# Side-chain changes in a minibinder against a Sphingomonas YdaS/YdaT putative antitoxin

Target, possibly one domain of the protein: MALEDHLESPLARAVRVTVGRQSGFARLIGRSQPYVHKLLQDGKRLPGEYVLTVEAATGVSKHDLRPDLYPREGAAPTGQDRPSDLVRAQ

Starting binder, 88 residues: NPENASPAEQRELVRQMPAIIAEAVAILAELRARGSAAIAEVQQLVIELIIERNDGIARFRKSGPSSLGALEKSRELLRRAEELYRAQ

This is the structural model for those sequences.
């Protein structure tokens, strides 16, 4: 059902899981609630300057929020060859 | 200016707030991994910590700060997150 996941973008998911939804999310990123409403209404992605803060507070991955700015690294099959995740694997 | 004379106090706020927030975020990540019922309450504490940092720093530069009060409040928020975590 990947074609049906237009139901909820990564930004919309981040807003939904934030206590207070749009107004809580606005406070989280230091903007107004109408700003957040407009981002959602226009179907825009989260501006890059907020991505790390939003990931920290909501758990929605930066790789989902802005894959263009944070491409996955070390996510491929790295079981035996894991250069960037050695600390976590060890 | 004695109240704002300590660059060390400003550095201490800037230095300690990110660490306090990072600890609270780590607690939240652990609770999410476990599917804990405390996720929503700890998330609110994390959001309040981030807001306190942003508001406290802005006021610190404008009005003459109460930086000890901001640190005290931030440590209390972290303590509450830790209590919720331990209750799980």
């Amino acid at each position: 059902m990947a074609l049906e996941d237009h139901l909820e973008s990564p930004l919309a998911r981040a807003v939904r899981v934030t206590v207070g939804r749009q107004s809580g999310f606005a406070r989280l990123i230091g903007r107004s609630q109408p700003y957040v409403h407009k981002l959602l209404q226009d179907g825009k992605r989260l501006p890059g300057e907020y991505v790390l803060t939003v990931e920290a507070a909501t758990g929605v991955s930066k790789h989902d929020l802005r894959p263009d700015l944070y491409p996955r690294e070390g996510a491929a099959p790295t079981g035996q060859d894991r250069p960037s995740d050695l600390v976590r694997a060890q | 200016n004695p109240e704002n004379a300590s660059p060390a106090e400003q550095r201490e706020l800037v230095r300690q707030m990110p660490a306090i927030i990072a600890e609270a975020v780590a607690i939240l990540a652990e609770l999410r991994a476990r599917g804990s019922a405390a996720i929503a309450e700890v998330q609110q504490l994390v959001i309040e910590l981030i807001i306190e940092r942003n508001d406290g720093i802005a006021r610190f530069r404008k009005s003459g700060p109460s930086s000890l009060g901001a640190l005290e409040k931030s440590r209390e928020l972290l303590r509450r997150a830790e209590e919720l975590y331990r209750a799980q």

The site comprised three stretches of the target: Val17 to Val19, a helix carrying Arg27 and Leu28, and a helix end running from Thr53 to Gly59. Binder helix 1 met that helix end through Val25 and Arg32, while helix 2 spanned all three stretches with Gln43, Gln44, Val46, Ile50 and Ile51.

All structures and binding outcomes here were computed, not measured. Each mutant was made from the best design so far, and its changes were carried forward only where stated.

## The target's helix end and its Leu28 patch

The predicted effect of isoleucine in place of Arg32, leucine in place of Ile47, threonine in place of Ile50 and phenylalanine in place of Asn54 was strongly negative. No reliable complex emerged. Arg32 had hydrogen-bonded to the backbone of target Ala57 and Thr58, which an isoleucine side chain cannot do, and Ile50 had covered target Leu28 and Thr53. Either loss could have contributed.

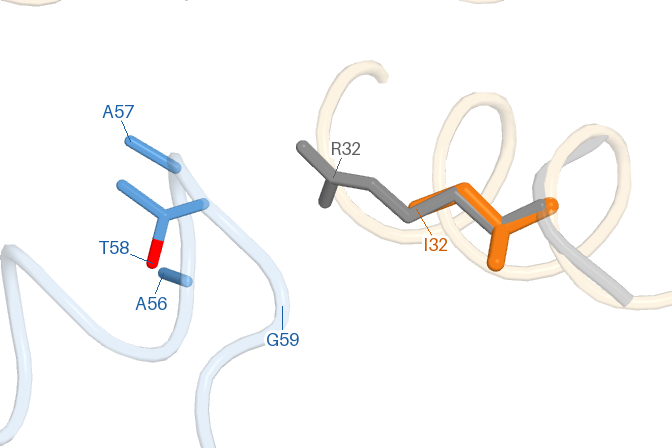
Isoleucine in place of Arg32, overlaid on the earlier pose near target Ala56 to Gly59, with the old side chain gray, the new one orange and target residues blue. Throughout, dashed lines are the polar contacts of just the one model drawn; the text counts only contacts that most of the models share.

Our model estimated that serine in place of Val25, asparagine in place of binder Leu28, threonine in place of Ala40 and aspartate in place of Gln43 greatly diminished binding. The binder could not be placed with confidence. Val25 had rested on target Ala56, and Gln43 had bonded to the backbone of target Val17 and Ala57. Aspartate, shorter and lacking a hydrogen-bond donor, was one plausible cause.

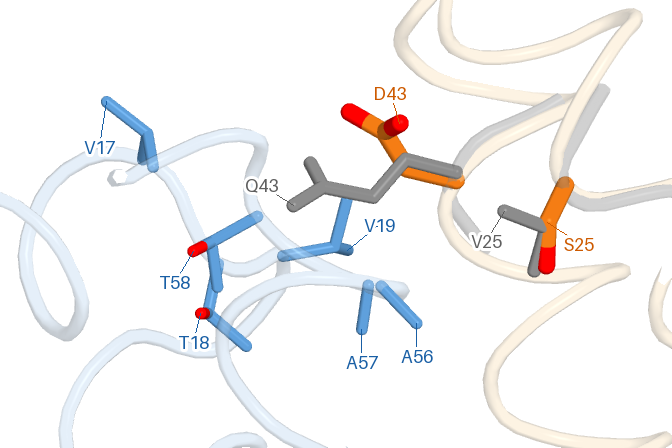
Aspartate in place of Gln43 and serine in place of Val25, overlaid on the earlier pose near target Val17, Ala56 and Ala57.

Model output for tyrosine in place of Ile50 was improved binding to the target. Both side chains lay against target Leu28 and Thr53, but the broad ring probably covered their nonpolar surfaces more fully. Tyr50 was kept.

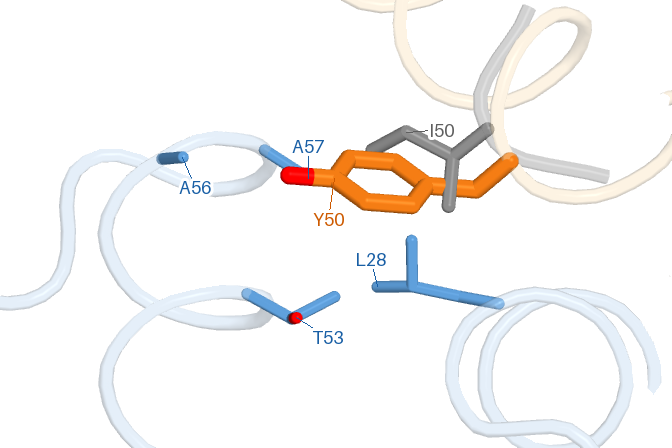
Tyrosine in place of Ile50, with target Leu28, Thr53, Ala56 and Ala57.

In predicted binding, arginine in place of binder Leu28 made the mutant inferior to the best design so far. Leucine had leaned on target Ala57. Arginine instead hydrogen-bonded to the backbone of target Ala56 and Ala57, and Tyr50 gained contact with that Ala56. The new bonds may not have repaid the cost of partly burying a second positive charge near Arg32.

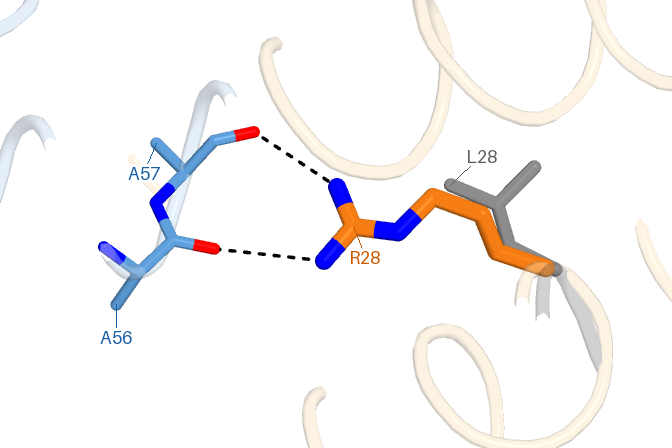
Arginine in place of binder Leu28 near target Ala56 and Ala57, with the old binder overlaid on the new pose.

## The binder's periphery and the face of helix 2

Computed affinity with glycine in place of Ala24, glutamate in place of Ile39, isoleucine in place of Pro65 and arginine in place of Glu72 stood far above that of the best design so far. None of these positions touched the target consistently, before or after. Gln43 gained a hydrogen bond to the backbone of target Val19, while Val46 lost contact with target Ala57. The contacts did not explain so large a gain. All four changes were kept.

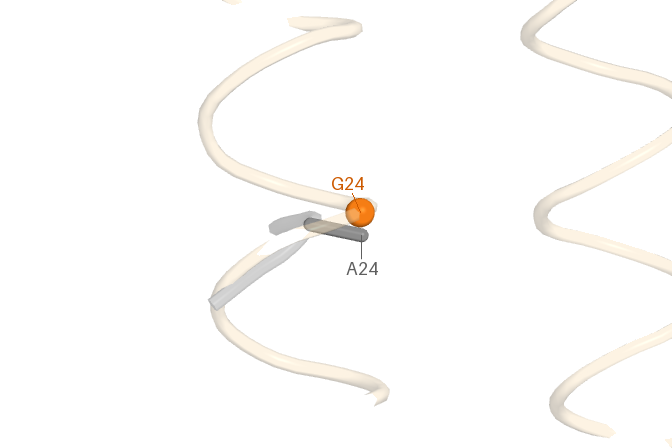
Glycine in place of Ala24, with no target residue near enough to draw.

Serine in place of Asn1, isoleucine in place of Glu23, isoleucine in place of Tyr50 and alanine in place of Ser67 seemed to diminish predicted affinity sharply. Only position 50 met the target, and isoleucine still reached target Leu28 and Thr53. The binder shifted, however, losing packing on target Ala57 to Gly59. New bonds from Arg32 to target Ala56 and from Asp55 to target Arg27 apparently did not compensate.

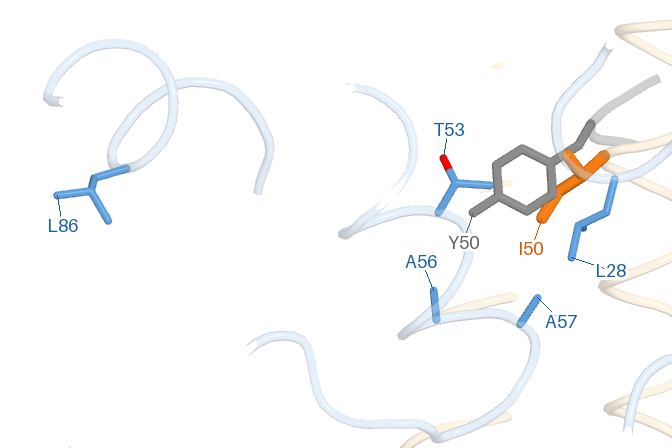
Isoleucine in place of Tyr50, with target Leu28, Thr53, Ala56 and Ala57.

The modelled effect of leucine in place of Gln43 on binding was severely negative. Glutamine had bonded to the backbone of target Val17, Val19 and Ala57, linking two stretches of the site. Leucine gave no dependable binding geometry. As it is similar in size, the missing polar tip was the likely cause.

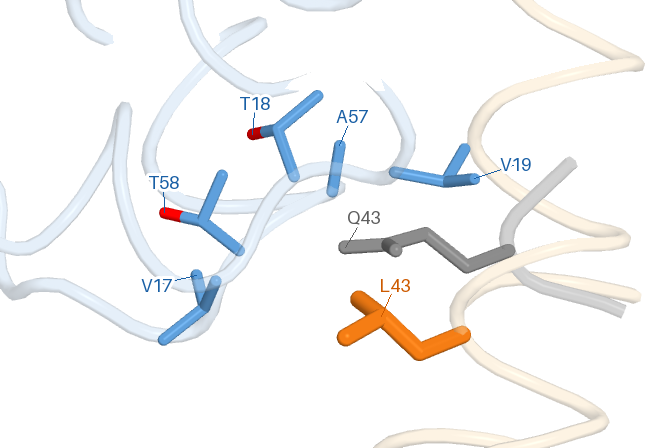
Leucine in place of Gln43, with target Val17 to Val19, Ala57 and Thr58.

Our model estimated that asparagine in place of both Gln10 and Pro18, isoleucine in place of Tyr50 and histidine in place of Phe60 weakened binding greatly. Again only position 50 touched the target, and it kept its partners while the binder moved. Binder Leu28 left target Ala57, and Arg32 left target Gly59. The recurrence suggested that the tyrosine ring helped seat the binder, though neither mutant isolated it.

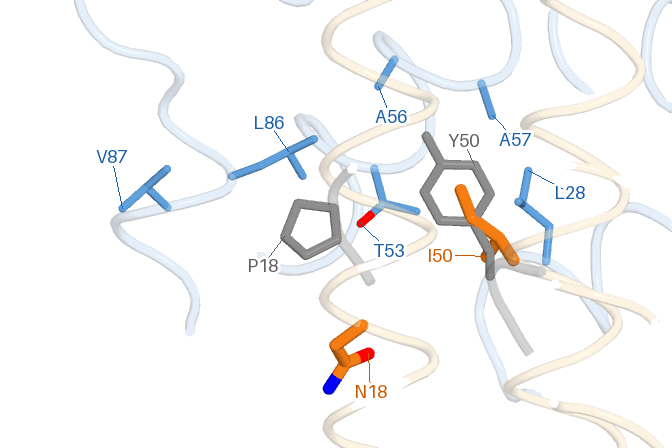
Isoleucine in place of Tyr50 and asparagine in place of Pro18, with target Leu28, Thr53, Leu86 and Val87.

For methionine in place of Gln43, the model returned impaired binding. Glutamine's three backbone bonds gave way to glancing contact with target Val17 and Ala57, although Arg32 gained a bond to the backbone of target Ala56. Flexible methionine may have fitted more easily than branched leucine, which would account for the smaller penalty.

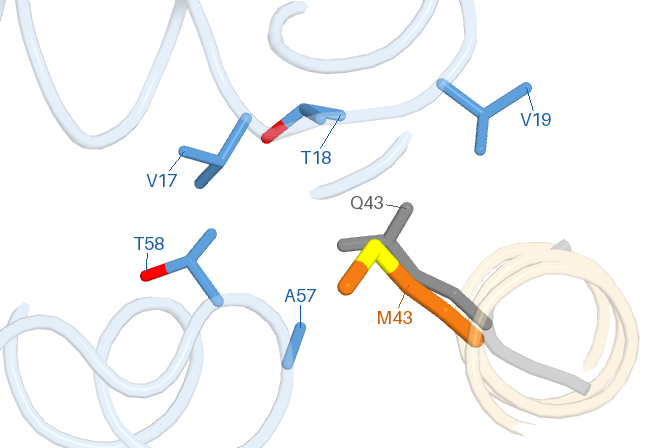
Methionine in place of Gln43, with target Val17 to Val19, Ala57 and Thr58.

In terms of expected binding, valine in place of Tyr50 made the binder far inferior to the best design so far. Valine reached target Leu28 but no longer Thr53. The binder repositioned, with Gln43 and Gln44 finding new backbone bonds while helix 1 lost contacts with target Ala57 and Thr58. This single change supported a need for bulk at position 50.

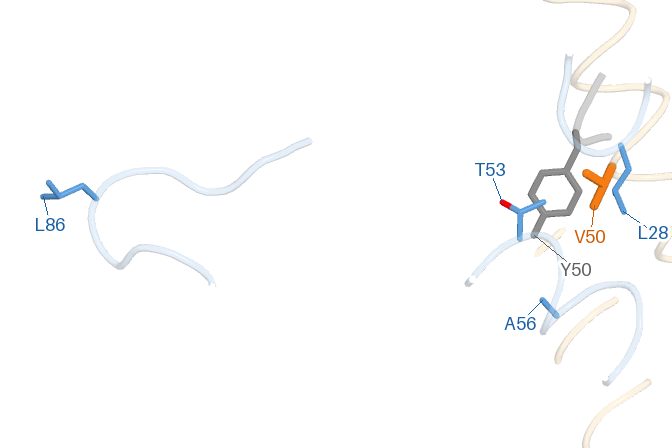
Valine in place of Tyr50, with target Leu28, Thr53, Ala56 and Leu86.

## The target's exposed backbone and its Arg27 edge

Predicted affinity with histidine in place of Arg32 stood far below that of the best design so far. Arginine had bonded to the backbone of target Ala57 and lain across Thr58 and Gly59. Histidine made no lasting contact. Shorter and mostly neutral, it was probably a poor match for the free carbonyls at the end of a helix.

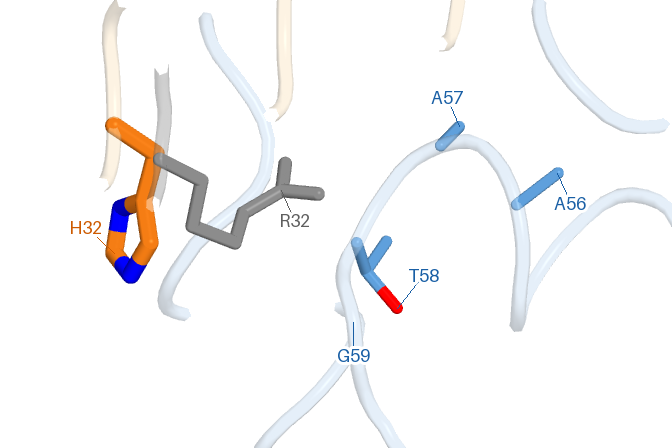
Histidine in place of Arg32, with target Ala56 to Gly59.

Asparagine in place of Pro2, phenylalanine in place of both Ile47 and Ile51, and tyrosine in place of Phe60 appeared to cut modelled affinity heavily. Ile47 had sat against target Leu28 and Ile51 against target Arg27, whereas the mutant had no trustworthy placement. Two rings one helical turn apart may have crowded this edge.

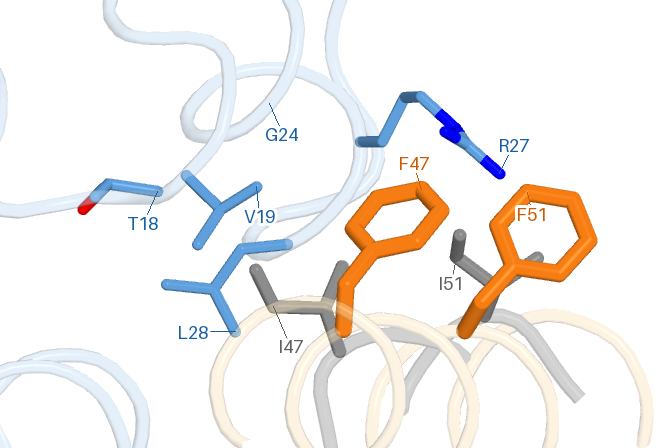
Phenylalanine in place of Ile47 and Ile51, overlaid on the earlier pose near target Thr18, Val19, Arg27 and Leu28.

The computed effect of leucine in place of Glu3, serine in place of Arg34, arginine in place of Gln43 and isoleucine in place of Leu49 was positive. Only position 43 contacted the target. Arginine kept the backbone bond to target Val17, gave up those to Val19 and Ala57, and lay along Val17 and Thr58. As the binder shifted, Arg32 added a backbone bond to target Ala56, Ile47 met target Thr18 and Tyr50 reached target Ala57. This reseating may have supplied the gain, but no single change could be credited. All four were kept.

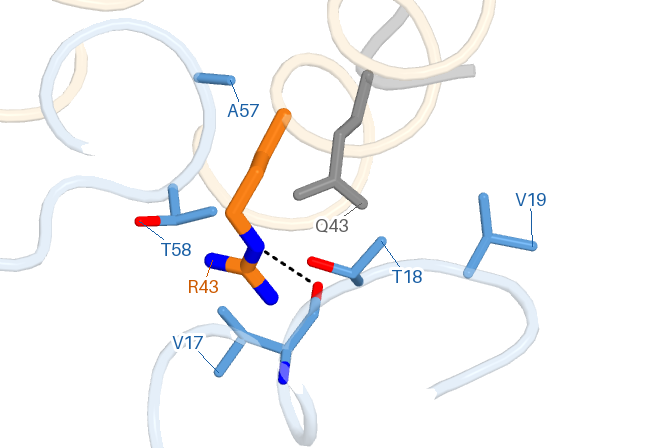
Arginine in place of Gln43, with target Val17 to Val19, Ala57 and Thr58.

Our model estimated that methionine in place of Arg32, threonine in place of both Arg43 and Gln44, and phenylalanine in place of Ile51 greatly reduced binding. No convincing complex remained. The arginines had bonded to the backbone of target Val17 and Ala56 to Thr58, and their replacements probably lacked the donors or the reach. Packing on target Val19 and Arg27 may also have suffered.

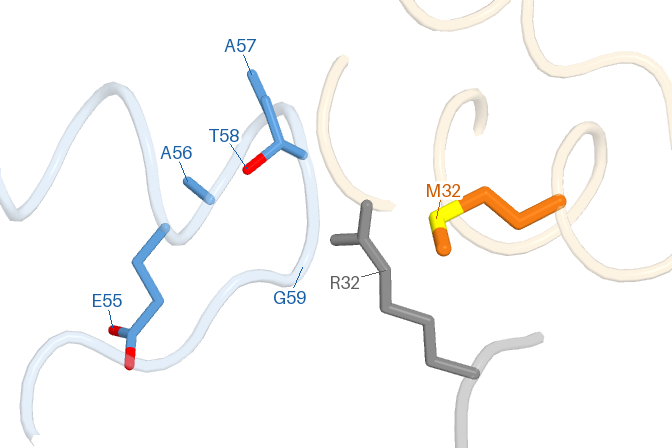
Methionine in place of Arg32, overlaid on the earlier pose near target Glu55 to Gly59.

Model output for glutamate in place of Ile51 was badly impaired binding. Isoleucine had pressed against target Arg27. Glutamate offered that residue an opposite charge, yet the binder's position became uncertain. The site seemed to favor nonpolar contact, perhaps with the arginine's hydrocarbon stem.

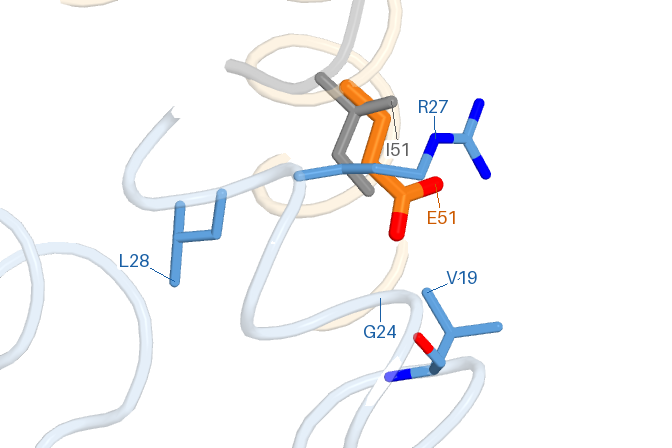
Glutamate in place of Ile51, overlaid on the earlier pose near target Val19, Gly24, Arg27 and Leu28.

In modelled binding, valine in place of binder Leu28, lysine in place of Arg43, glutamate in place of Gln44 and asparagine in place of Ile51 left the mutant far inferior to the best design so far. The old residues had engaged target Ala57, Val17, Thr58, Val19 and Arg27. With all three stretches affected and no reliable structure, the causes could not be separated.

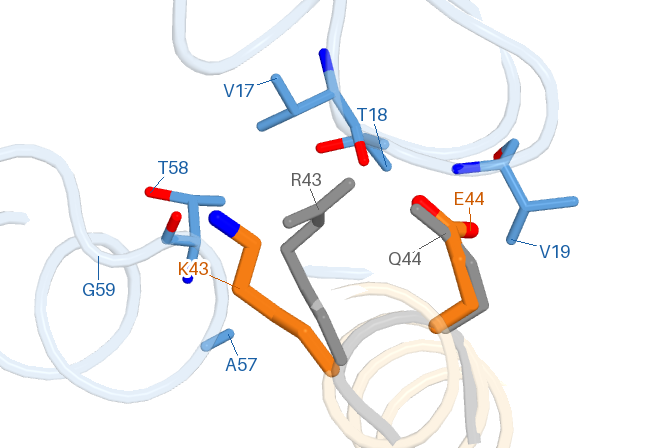
Lysine in place of Arg43 and glutamate in place of Gln44, overlaid on the earlier pose near target Val17, Val19 and Thr58.

Expected affinity with phenylalanine in place of Arg43 fell far below that of the best design so far. Arginine had bonded to the backbone of target Val17 and touched Thr58, while phenylalanine yielded no well-defined complex. Bulk without a hydrogen-bond donor appeared insufficient.

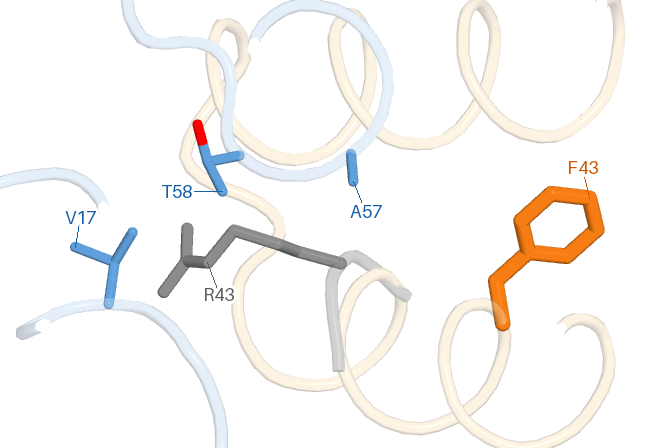
Phenylalanine in place of Arg43, overlaid on the earlier pose near target Val17, Ala57 and Thr58.

Lysine in place of Arg32 seemed to lower computed affinity steeply. Where arginine had bonded to the backbone of target Ala56, Ala57 and Thr58, lysine only grazed target Glu55, Ala56 and Gly59. Arg43 also lost its bond to target Val17. Charge alone apparently could not replace arginine's flat guanidinium group, which can span several carbonyls.

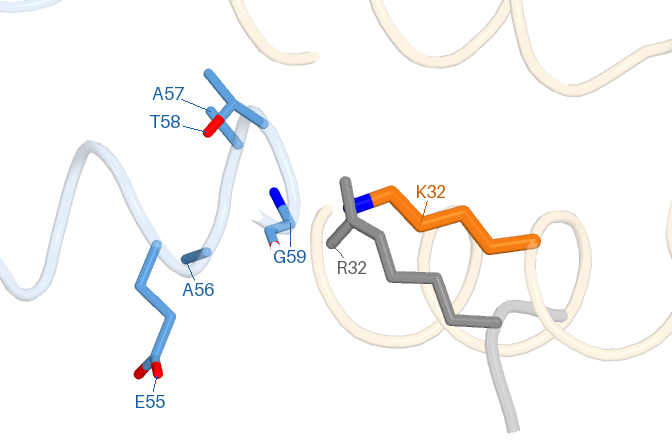
Lysine in place of Arg32, with target Glu55 to Gly59.

## The whole interface

The best design overall carried Leu3, Gly24, Ser34, Glu39, Arg43, Ile49, Tyr50, Ile65 and Arg72. It was predicted to bind far better than the starting binder, and its interface was modelled with confidence.

Final binder: NPLNASPAEQRELVRQMPAIIAEGVAILAELRASGSAAEAEVRQLVIEIYIERNDGIARFRKSGISSLGALRKSRELLRRAEELYRAQ

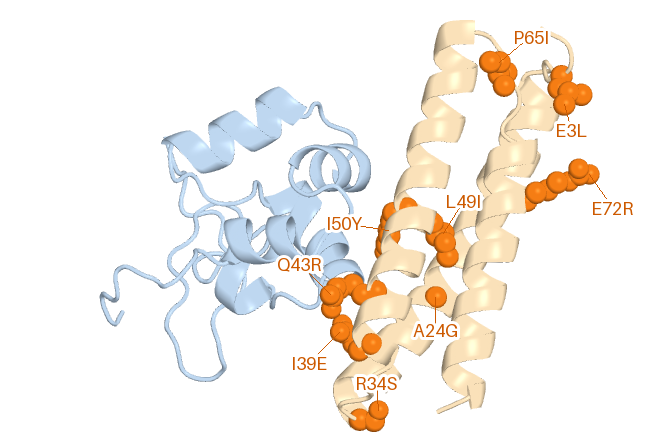
The final complex, with the target pale blue, the binder pale orange and side chains that differ from the start as orange spheres.

The predictions favored long hydrogen-bond donors facing the target's backbone. Binder position 32 called for arginine to cap the helix end at target Ala56 to Thr58, and even lysine and histidine were heavily penalized. Position 43 accepted glutamine or arginine against target Val17, while leucine, phenylalanine and, less severely, methionine were disfavored.

Beside these anchors, the predictions favored nonpolar packing. Position 50 did best with a tyrosine ring over target Leu28 and Thr53, ahead of isoleucine or valine. Binder Leu28 on target Ala57 was preferred to arginine, and Ile51 on target Arg27 to glutamate.

Other final contacts were never tested singly. Val25 met target Ala56, Gln44 met target Val19, and Ile47 met target Thr18 and Ala57. Asn54 bonded to the backbone of target Arg27 and Leu28, and Asp55 formed a salt bridge with that same arginine.

Overall, the predictions argued against removing the donors at binder positions 32 and 43, shrinking position 50, or putting charge at 28 and 51 merely because a hydrogen bond or salt bridge looked available.